# Interface edits in a minibinder against a bacterial pleckstrin homology domain protein

The starting design was an 89-residue minibinder that laid its first and third helices against a bacterial pleckstrin homology domain-containing protein from *Capnocytophaga ochracea*. All structures and outcomes here came from computational prediction rather than from an assay.

Target sequence (possibly a single domain): MKDIDSITLVNELPKFVLRTNGFDVGIIKKGFFKTEKGDVYKLSLRVNTKPYIKIYHSKNQILFLNYGDSIQTLQLFNNIKTHMK

Starting design: DILLIILSFEDEIYKFFLGVLEKAKELSSEEFKKLVKEAKEEFKEKVRKKVKEEEGKELSEKEVEKVIKFIESEIDDLALIAYLVYSNS

The predicted pose of the binder on its target:
């Protein structure tokens, strides 16, 4: 069974070197991005709005997700967390 | 403007995801796949209509396809989260 290992809210992103393919249009970062350490994370972000949802899933995969409205991001976080029970 | 069009669908896609999240535990794998496929087709049609009505023909076909691919990717990301929250039954 594939599963979410944990989910957290964060206010900071790792530094990305922008060497992967994806959509990087204005405030939107979407796709796979590589950090300075060589880690590859999946992003689906509007980077101008905190917080960001960080999802650890499938053993060692990380997804960052948010919306352009922090209230919507918090609602999403709470909904995912409630359904993880 | 590609960015403005993309952002204009954000609320609608979010509401779609909330609906899926509430129903996911009641759906079979086949029903879930069908719901995602139908949503993608619905949003693609809305994108094409919005482009024609708001901007006339200022966006190229390549730009329209870029918006559509972005929207499909949003739906796929949210579908992945819903799937991870619930096992198929």
């Amino acid at each position: 069974m594939k599963d979410i290992d944990s989910i957290t809210l964060v206010n900071e992103l790792p530094k990305f070197v922008l060497r992967t393919n994806g959509f990087d249009v204005g405030i939107i970062k979407k796709g796979f991005f590589k950090t300075e350490k060589g880690d590859v994370y999946k992003l689906s972000l509007r980077v101008n709005t905190k917080p960001y949802i960080k999802i650890y899933h499938s053993k060692n995969q990380i997804l960052f997700l948010n919306y352009g409205d922090s209230i919507q991001t918090l609602q999403l976080f709470n909904n995912i967390k409630t359904h993880m029970k | 403007d590609i960015l403005l069009i993309i952002l204009s669908f954000e609320d609608e896609i979010y509401k779609f995801f909330l609906g899926v999240l509430e129903k996911a535990k009641e759906l079979s794998s086949e029903e879930f796949k069908k719901l995602v496929k139908e949503a993608k087709e619905e949003f693609k049609e809305k994108v094409r209509k919005k482009v024609k009505e708001e901007e006339g023909k200022e966006l190229s076909e390549k730009e329209v396809e870029k918006v559509i691919k972005f929207i499909e990717s949003e739906i796929d990301d949210l579908a992945l989260i819903a799937y991870l929250v619930y096992s198929n039954s």

Binder helix 1 ran from target I28, past R46 and Y67, to the target helix spanning Q72 to H83. Binder helix 3 covered target F23, set E74 and D77 against the basic target residues K30, K42 and R46, and reached the target's N-terminus with L84. Each round modified the incumbent, the best design up to that point.

## Round 1: L18F and V85I

After L18F and V85I, predicted affinity was about level with the incumbent, which was retained. Binder F18 kept the leucine's contact with target N79 and added Q75, while binder I85 reached target I80 as well as H83. The target helix accommodated the extra bulk without apparent benefit.

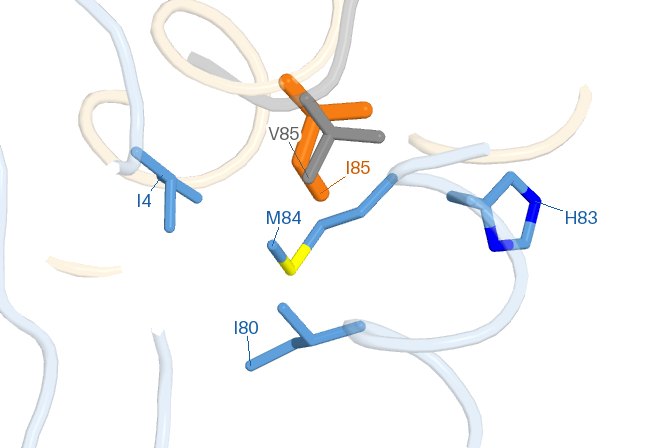
V85I beside target I4, I80, H83 and M84, with the old side chain in gray, the new in orange and target residues in blue. Each close-up shows one of several predicted models, with close polar atoms joined by dashes; the text follows the consensus of the predictions, so the two can differ.

## Round 2: F17M, E74D and I81M

With F17M, E74D and I81M, the modelled interaction was disfavoured, and the edits were dropped. Binder F17 had rested on target L76, E74 had paired with target K30 and R46, and I81 had nestled among target I55, L63 and I80. The variant could not be placed reliably. A shorter acid or two flexible methionines may have loosened the fit.

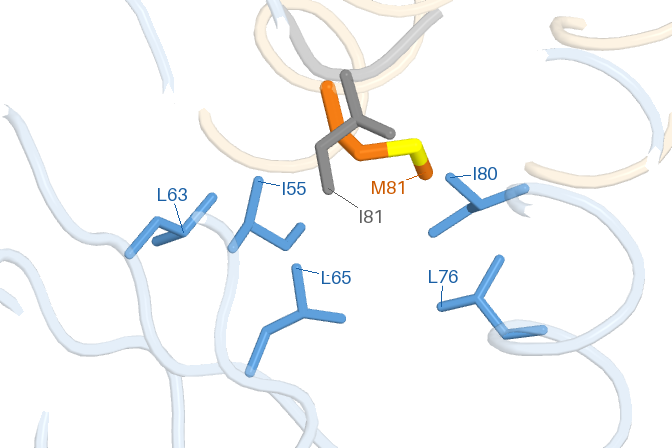
I81M among target I55, L63, L65, L76 and I80.

## Round 3: L3E, K69R and F70Y

Against the incumbent, L3E, K69R and F70Y were predicted to leave binding essentially unchanged, and were not adopted. Binder position 3 traded target I28 for G26 and a hydrogen bond to the I27 backbone. Binder R69 settled onto target F23, and Y70 added target I28. Loss of the salt bridge from binder E74 to target R46 may have offset these gains.

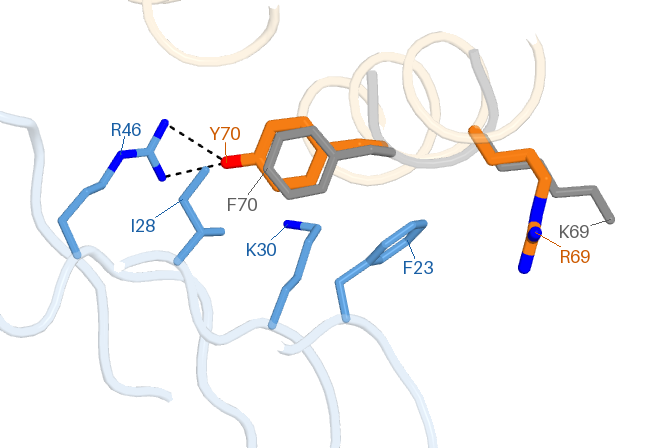
F70Y and K69R with target F23, I28, K30 and R46.

## Round 4: L80T and L84N

After L80T and L84N, the binder lost predicted affinity, and the incumbent stood. Binder L84 had lain against target K2, D3, I4 and H57, whereas L80 only grazed target K42. No dependable pose emerged. Smaller, polar side chains plausibly removed useful nonpolar surface from helix 3, although neither edit was tested alone.

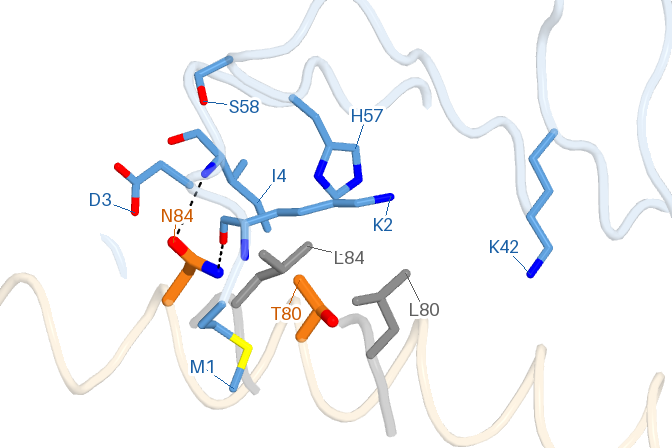
L84N and L80T near the target's N-terminal residues, K42 and H57.

## Round 5: F70Y and I81V

Under F70Y and I81V, the computed interaction was largely unaffected, so the incumbent remained. Binder Y70 again added target I28, while the shorter V81 kept target I55 and I80 but released L63. Elsewhere, one hydrogen bond formed and another broke, consistent with a roughly even exchange.

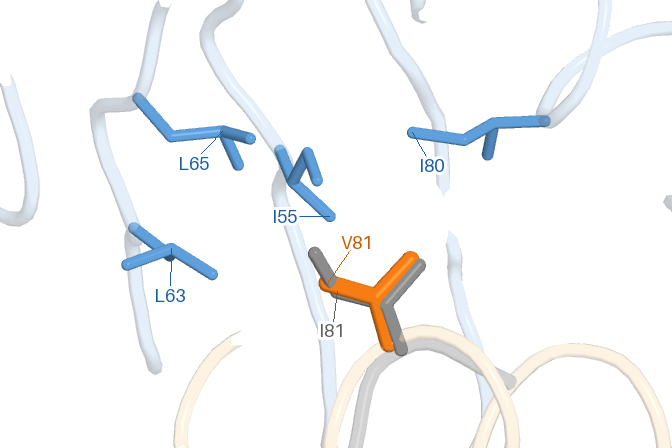
I81V with target I55, L63, L65 and I80.

## Round 6: E10L, L84Y and V85W

E10L, L84Y and V85W were predicted to make a far poorer binder, and were discarded. Leucine could not reproduce binder E10's salt bridge to target R46 or its side-chain hydrogen bond to target G68. The large aromatics may also have crowded the surfaces around target I4 and H83, where binder L84 and V85 had sat. Without a trustworthy pose, both explanations remained tentative.

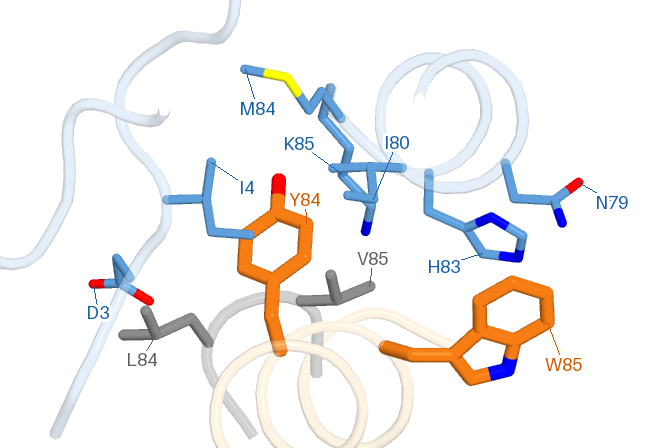
L84Y and V85W near target D3, I4, I80 and H83.

## Round 7: S73A and Y86F

After S73A and Y86F, modelled affinity was on a par with the incumbent, and neither edit was kept. Binder A73 only brushed target K30, which the serine had contacted, while F86 sat closer against target H83 than the tyrosine had. Either both hydroxyls mattered little here or the effects cancelled.

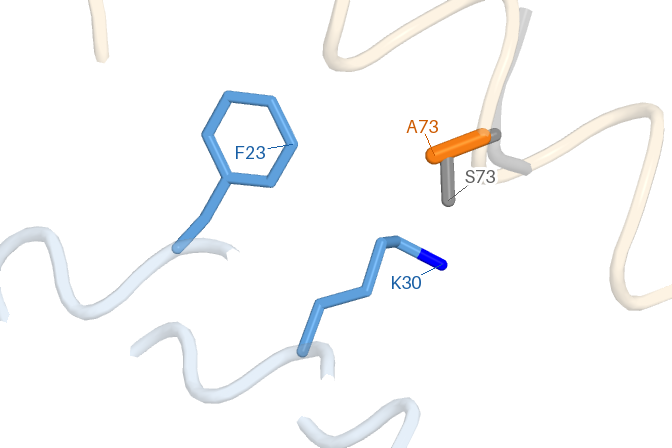
S73A beside target F23 and K30.

## Round 8: Y14Q and V85W

With Y14Q and V85W, the predicted interaction was strongly disfavoured, and the incumbent held. Binder Y14 had spread across target Y67, Q72 and L76 and hydrogen-bonded to Q75, and glutamine offered no comparable flat surface. The variant's placement was uncertain. Both designs with tryptophan replacing binder V85, beside target H83, had now fared very badly, making that edit suspect without isolating it.

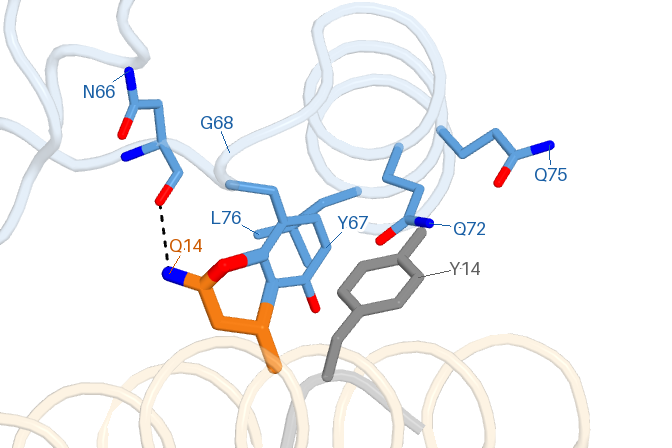
Y14Q with target Y67, Q72, Q75 and L76.

## Round 9: E10D and Y14F

Against the incumbent, E10D and Y14F were predicted to give a better binder, and both were carried forward. Binder D10 kept the salt bridge with target R46 and the contact with Y67, giving up the hydrogen bond to G68. Binder F14 lay against target Y67, Q72, Q75 and L76. The charge and the ring thus seemed more important than the two lost hydrogen bonds. Farther away, binder L21 gained target I80, and binder N88 bonded to the target I4 backbone.

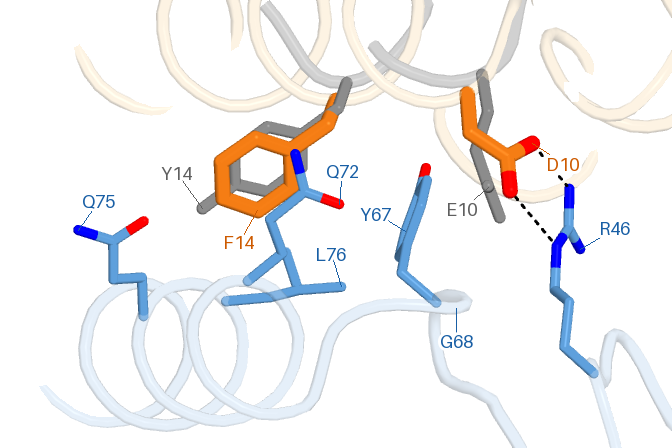
Y14F and E10D with target R46, Y67, G68, Q72, Q75 and L76.

## Round 10: F70Y and L84I

After F70Y and L84I, computed affinity fell, and the edits were set aside. Binder Y70 gained a hydrogen bond to target R46 but left F23, and the β-branched I84 lost target K2. F70Y had appeared in two neutral variants, which hinted that L84I was responsible, but the tyrosine made different contacts this time and could not be cleared.

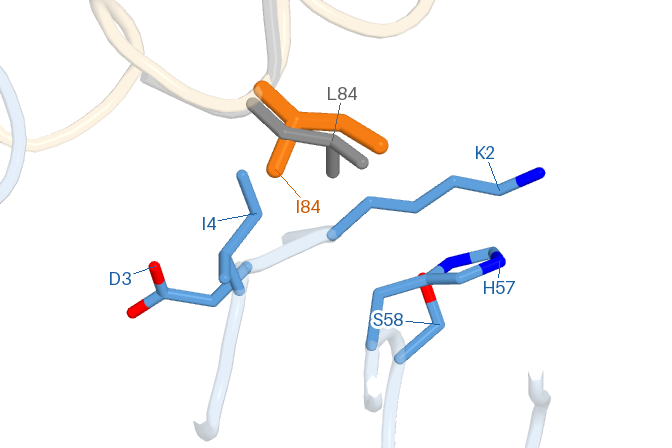
L84I beside target K2, D3, I4, H57 and S58.

## Round 11: D77E and S87E

Under D77E and S87E, the modelled interaction was disfavoured, leaving the incumbent in place. Binder E77 preserved the salt bridges to target K30 and K42 and added a hydrogen bond to S44, so its contacts did not explain the decline. Binder E87, however, lost the serine's bond to the target K2 backbone, and binder N88 let go of target I4. A looser hold on the target's N-terminus may have contributed.

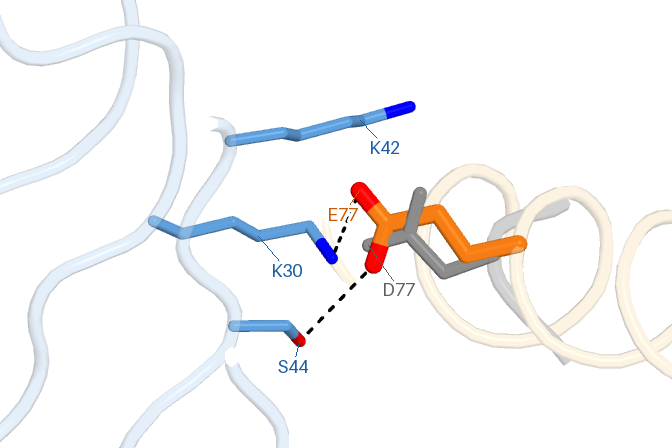
D77E with target K30, K42 and S44.

## Round 12: I6L and L7K

I6L and L7K were predicted to leave a poorer binder, and were not retained. Binder I6 and L7 had both contacted target I28, with L7 also covering target I27. Afterwards, L6 scarcely reached target I28 and K7 found no stable partner. A charged lysine probably suited this nonpolar patch badly, though the altered branching at position 6 may also have mattered.

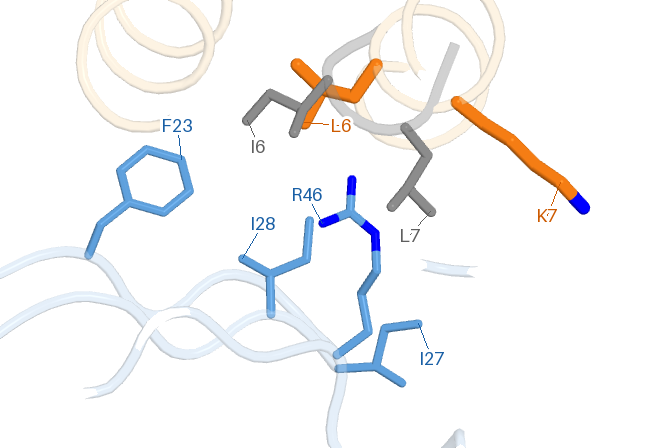
L7K and I6L near target F23, I27, I28 and R46.

## Round 13: I2V and F70M

After I2V and F70M, the binder showed a loss in predicted affinity, and the incumbent stayed. Binder V2 gained a contact with target F23, but M70 lost target I28 while keeping F23 and K30. A flexible methionine may have spanned these residues less well than the phenylalanine ring.

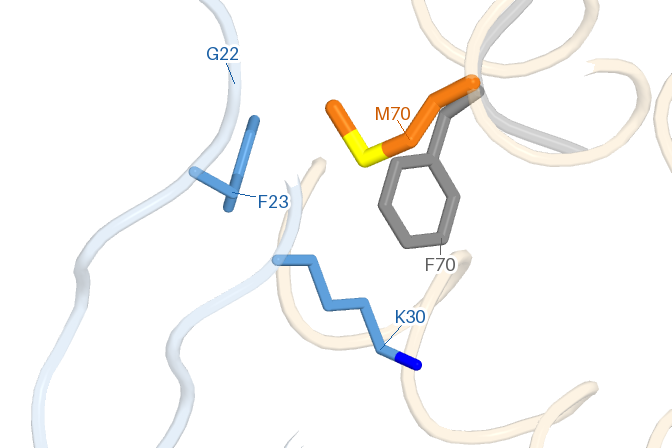
F70M with target G22, F23 and K30, the old binder superimposed on the new pose.

## Round 14: I6M and L78I

With I6M and L78I, the computed interaction was strongly favoured, and this variant became the incumbent. Local contacts did not account for the size of the gain: binder position 6 still rested on target I28, and position 78 still only skimmed target Y67. Elsewhere, binder L3, I13 and F17 gained target V25, Y67 and L65, respectively, while some contacts with target L76 and I80 disappeared. This suggested that helix 1 had resettled, through either edit or both.

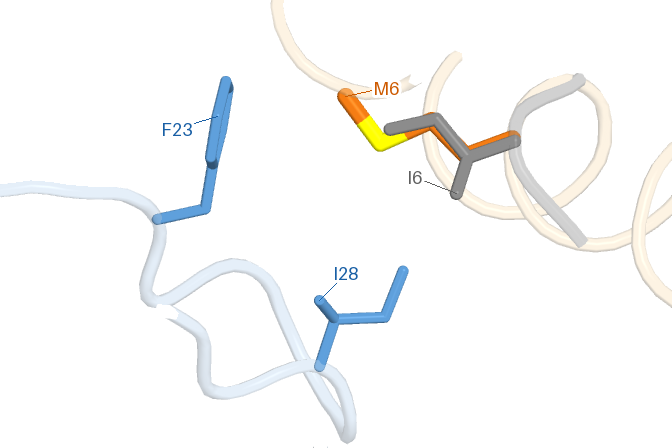
I6M beside target F23 and I28.

## Round 15: I13L, K66Y and I81V

Against the incumbent, I13L, K66Y and I81V were predicted to yield a better binder, and all were adopted. Binder Y66 kept the lysine's contact with target F23, plausibly offering that ring a better-matched aromatic partner. Binder L13 drew back from target Y67, and V81 exchanged target L63 and L65 for I80. Binder S73 also gained hydrogen bonding to target K30, and M6 reached target V25. No single edit could be credited.

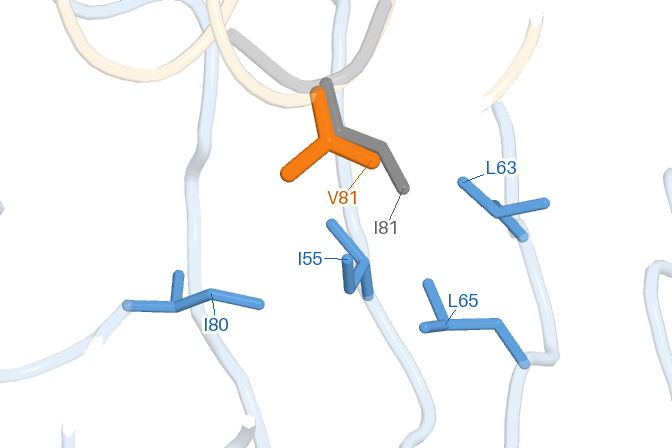
I81V among target I55, L63, L65 and I80.

## Round 16: F17Y and D77E

After F17Y and D77E, modelled affinity dropped, and the edits were rejected. Binder Y17 touched target L65, Y67 and L76 just as phenylalanine had, but brought a hydroxyl to a largely nonpolar site. Binder E77 kept the salt bridge to target K42 while losing K30 and S44. A second decline involving D77E suggested that the shorter acid fitted better, although the edit was never tested alone.

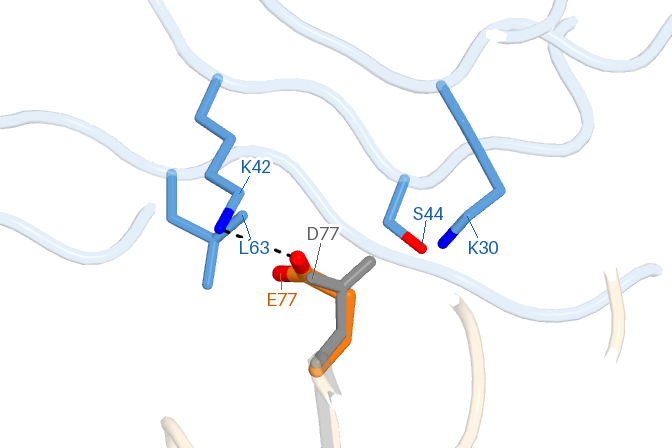
D77E with target K30, K42, S44 and L63.

## Final design

The best design came from round 15 and was predicted to bind far better than the start, with a confidently modelled interface. It carried I6M, E10D, I13L, Y14F, K66Y, L78I and I81V.

Final sequence: DILLIMLSFDDELFKFFLGVLEKAKELSSEEFKKLVKEAKEEFKEKVRKKVKEEEGKELSEKEVEYVIKFIESEIDDIALVAYLVYSNS

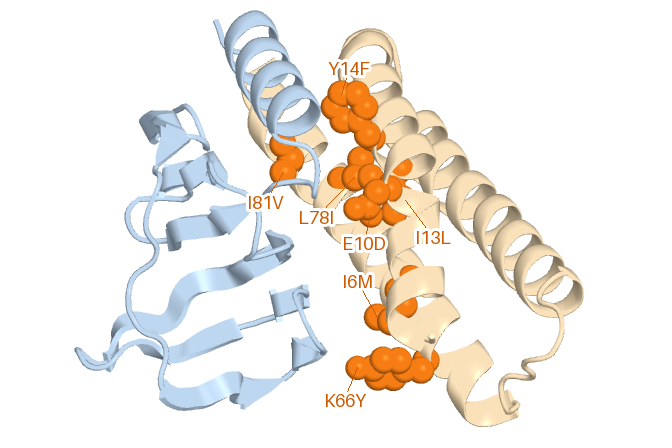
The final complex, with the target in pale blue, the binder in pale orange and side chains differing from the start as orange spheres.

## What the target wants from a binder

The predictions favoured acids facing the target's basic cluster: binder D10 against target R46, E74 against target K30 and R46, and D77 against target K30 and K42.

Around these charges, they favoured nonpolar and aromatic side chains. Binder M6, L7, Y66 and F70 covered the target patch formed by F23, V25, I27 and I28, while binder F14 and F17 lay around target Y67. Modestly sized aliphatic residues suited the end of helix 3, with binder V81 on target I80, L84 on target I4 and H57, and V85 on target H83.

The predictions most strongly disfavoured variants that paired tryptophan at binder position 85 with loss of the ring at 14, or with loss of the acid at 10 and tyrosine at 84. Variants with other replacements for L84, lysine at 7, methionine at 70, substitutes for F17, or altered acid lengths at 74 or 77 also declined. Because every round combined edits, these preferences remained inferences about individual positions.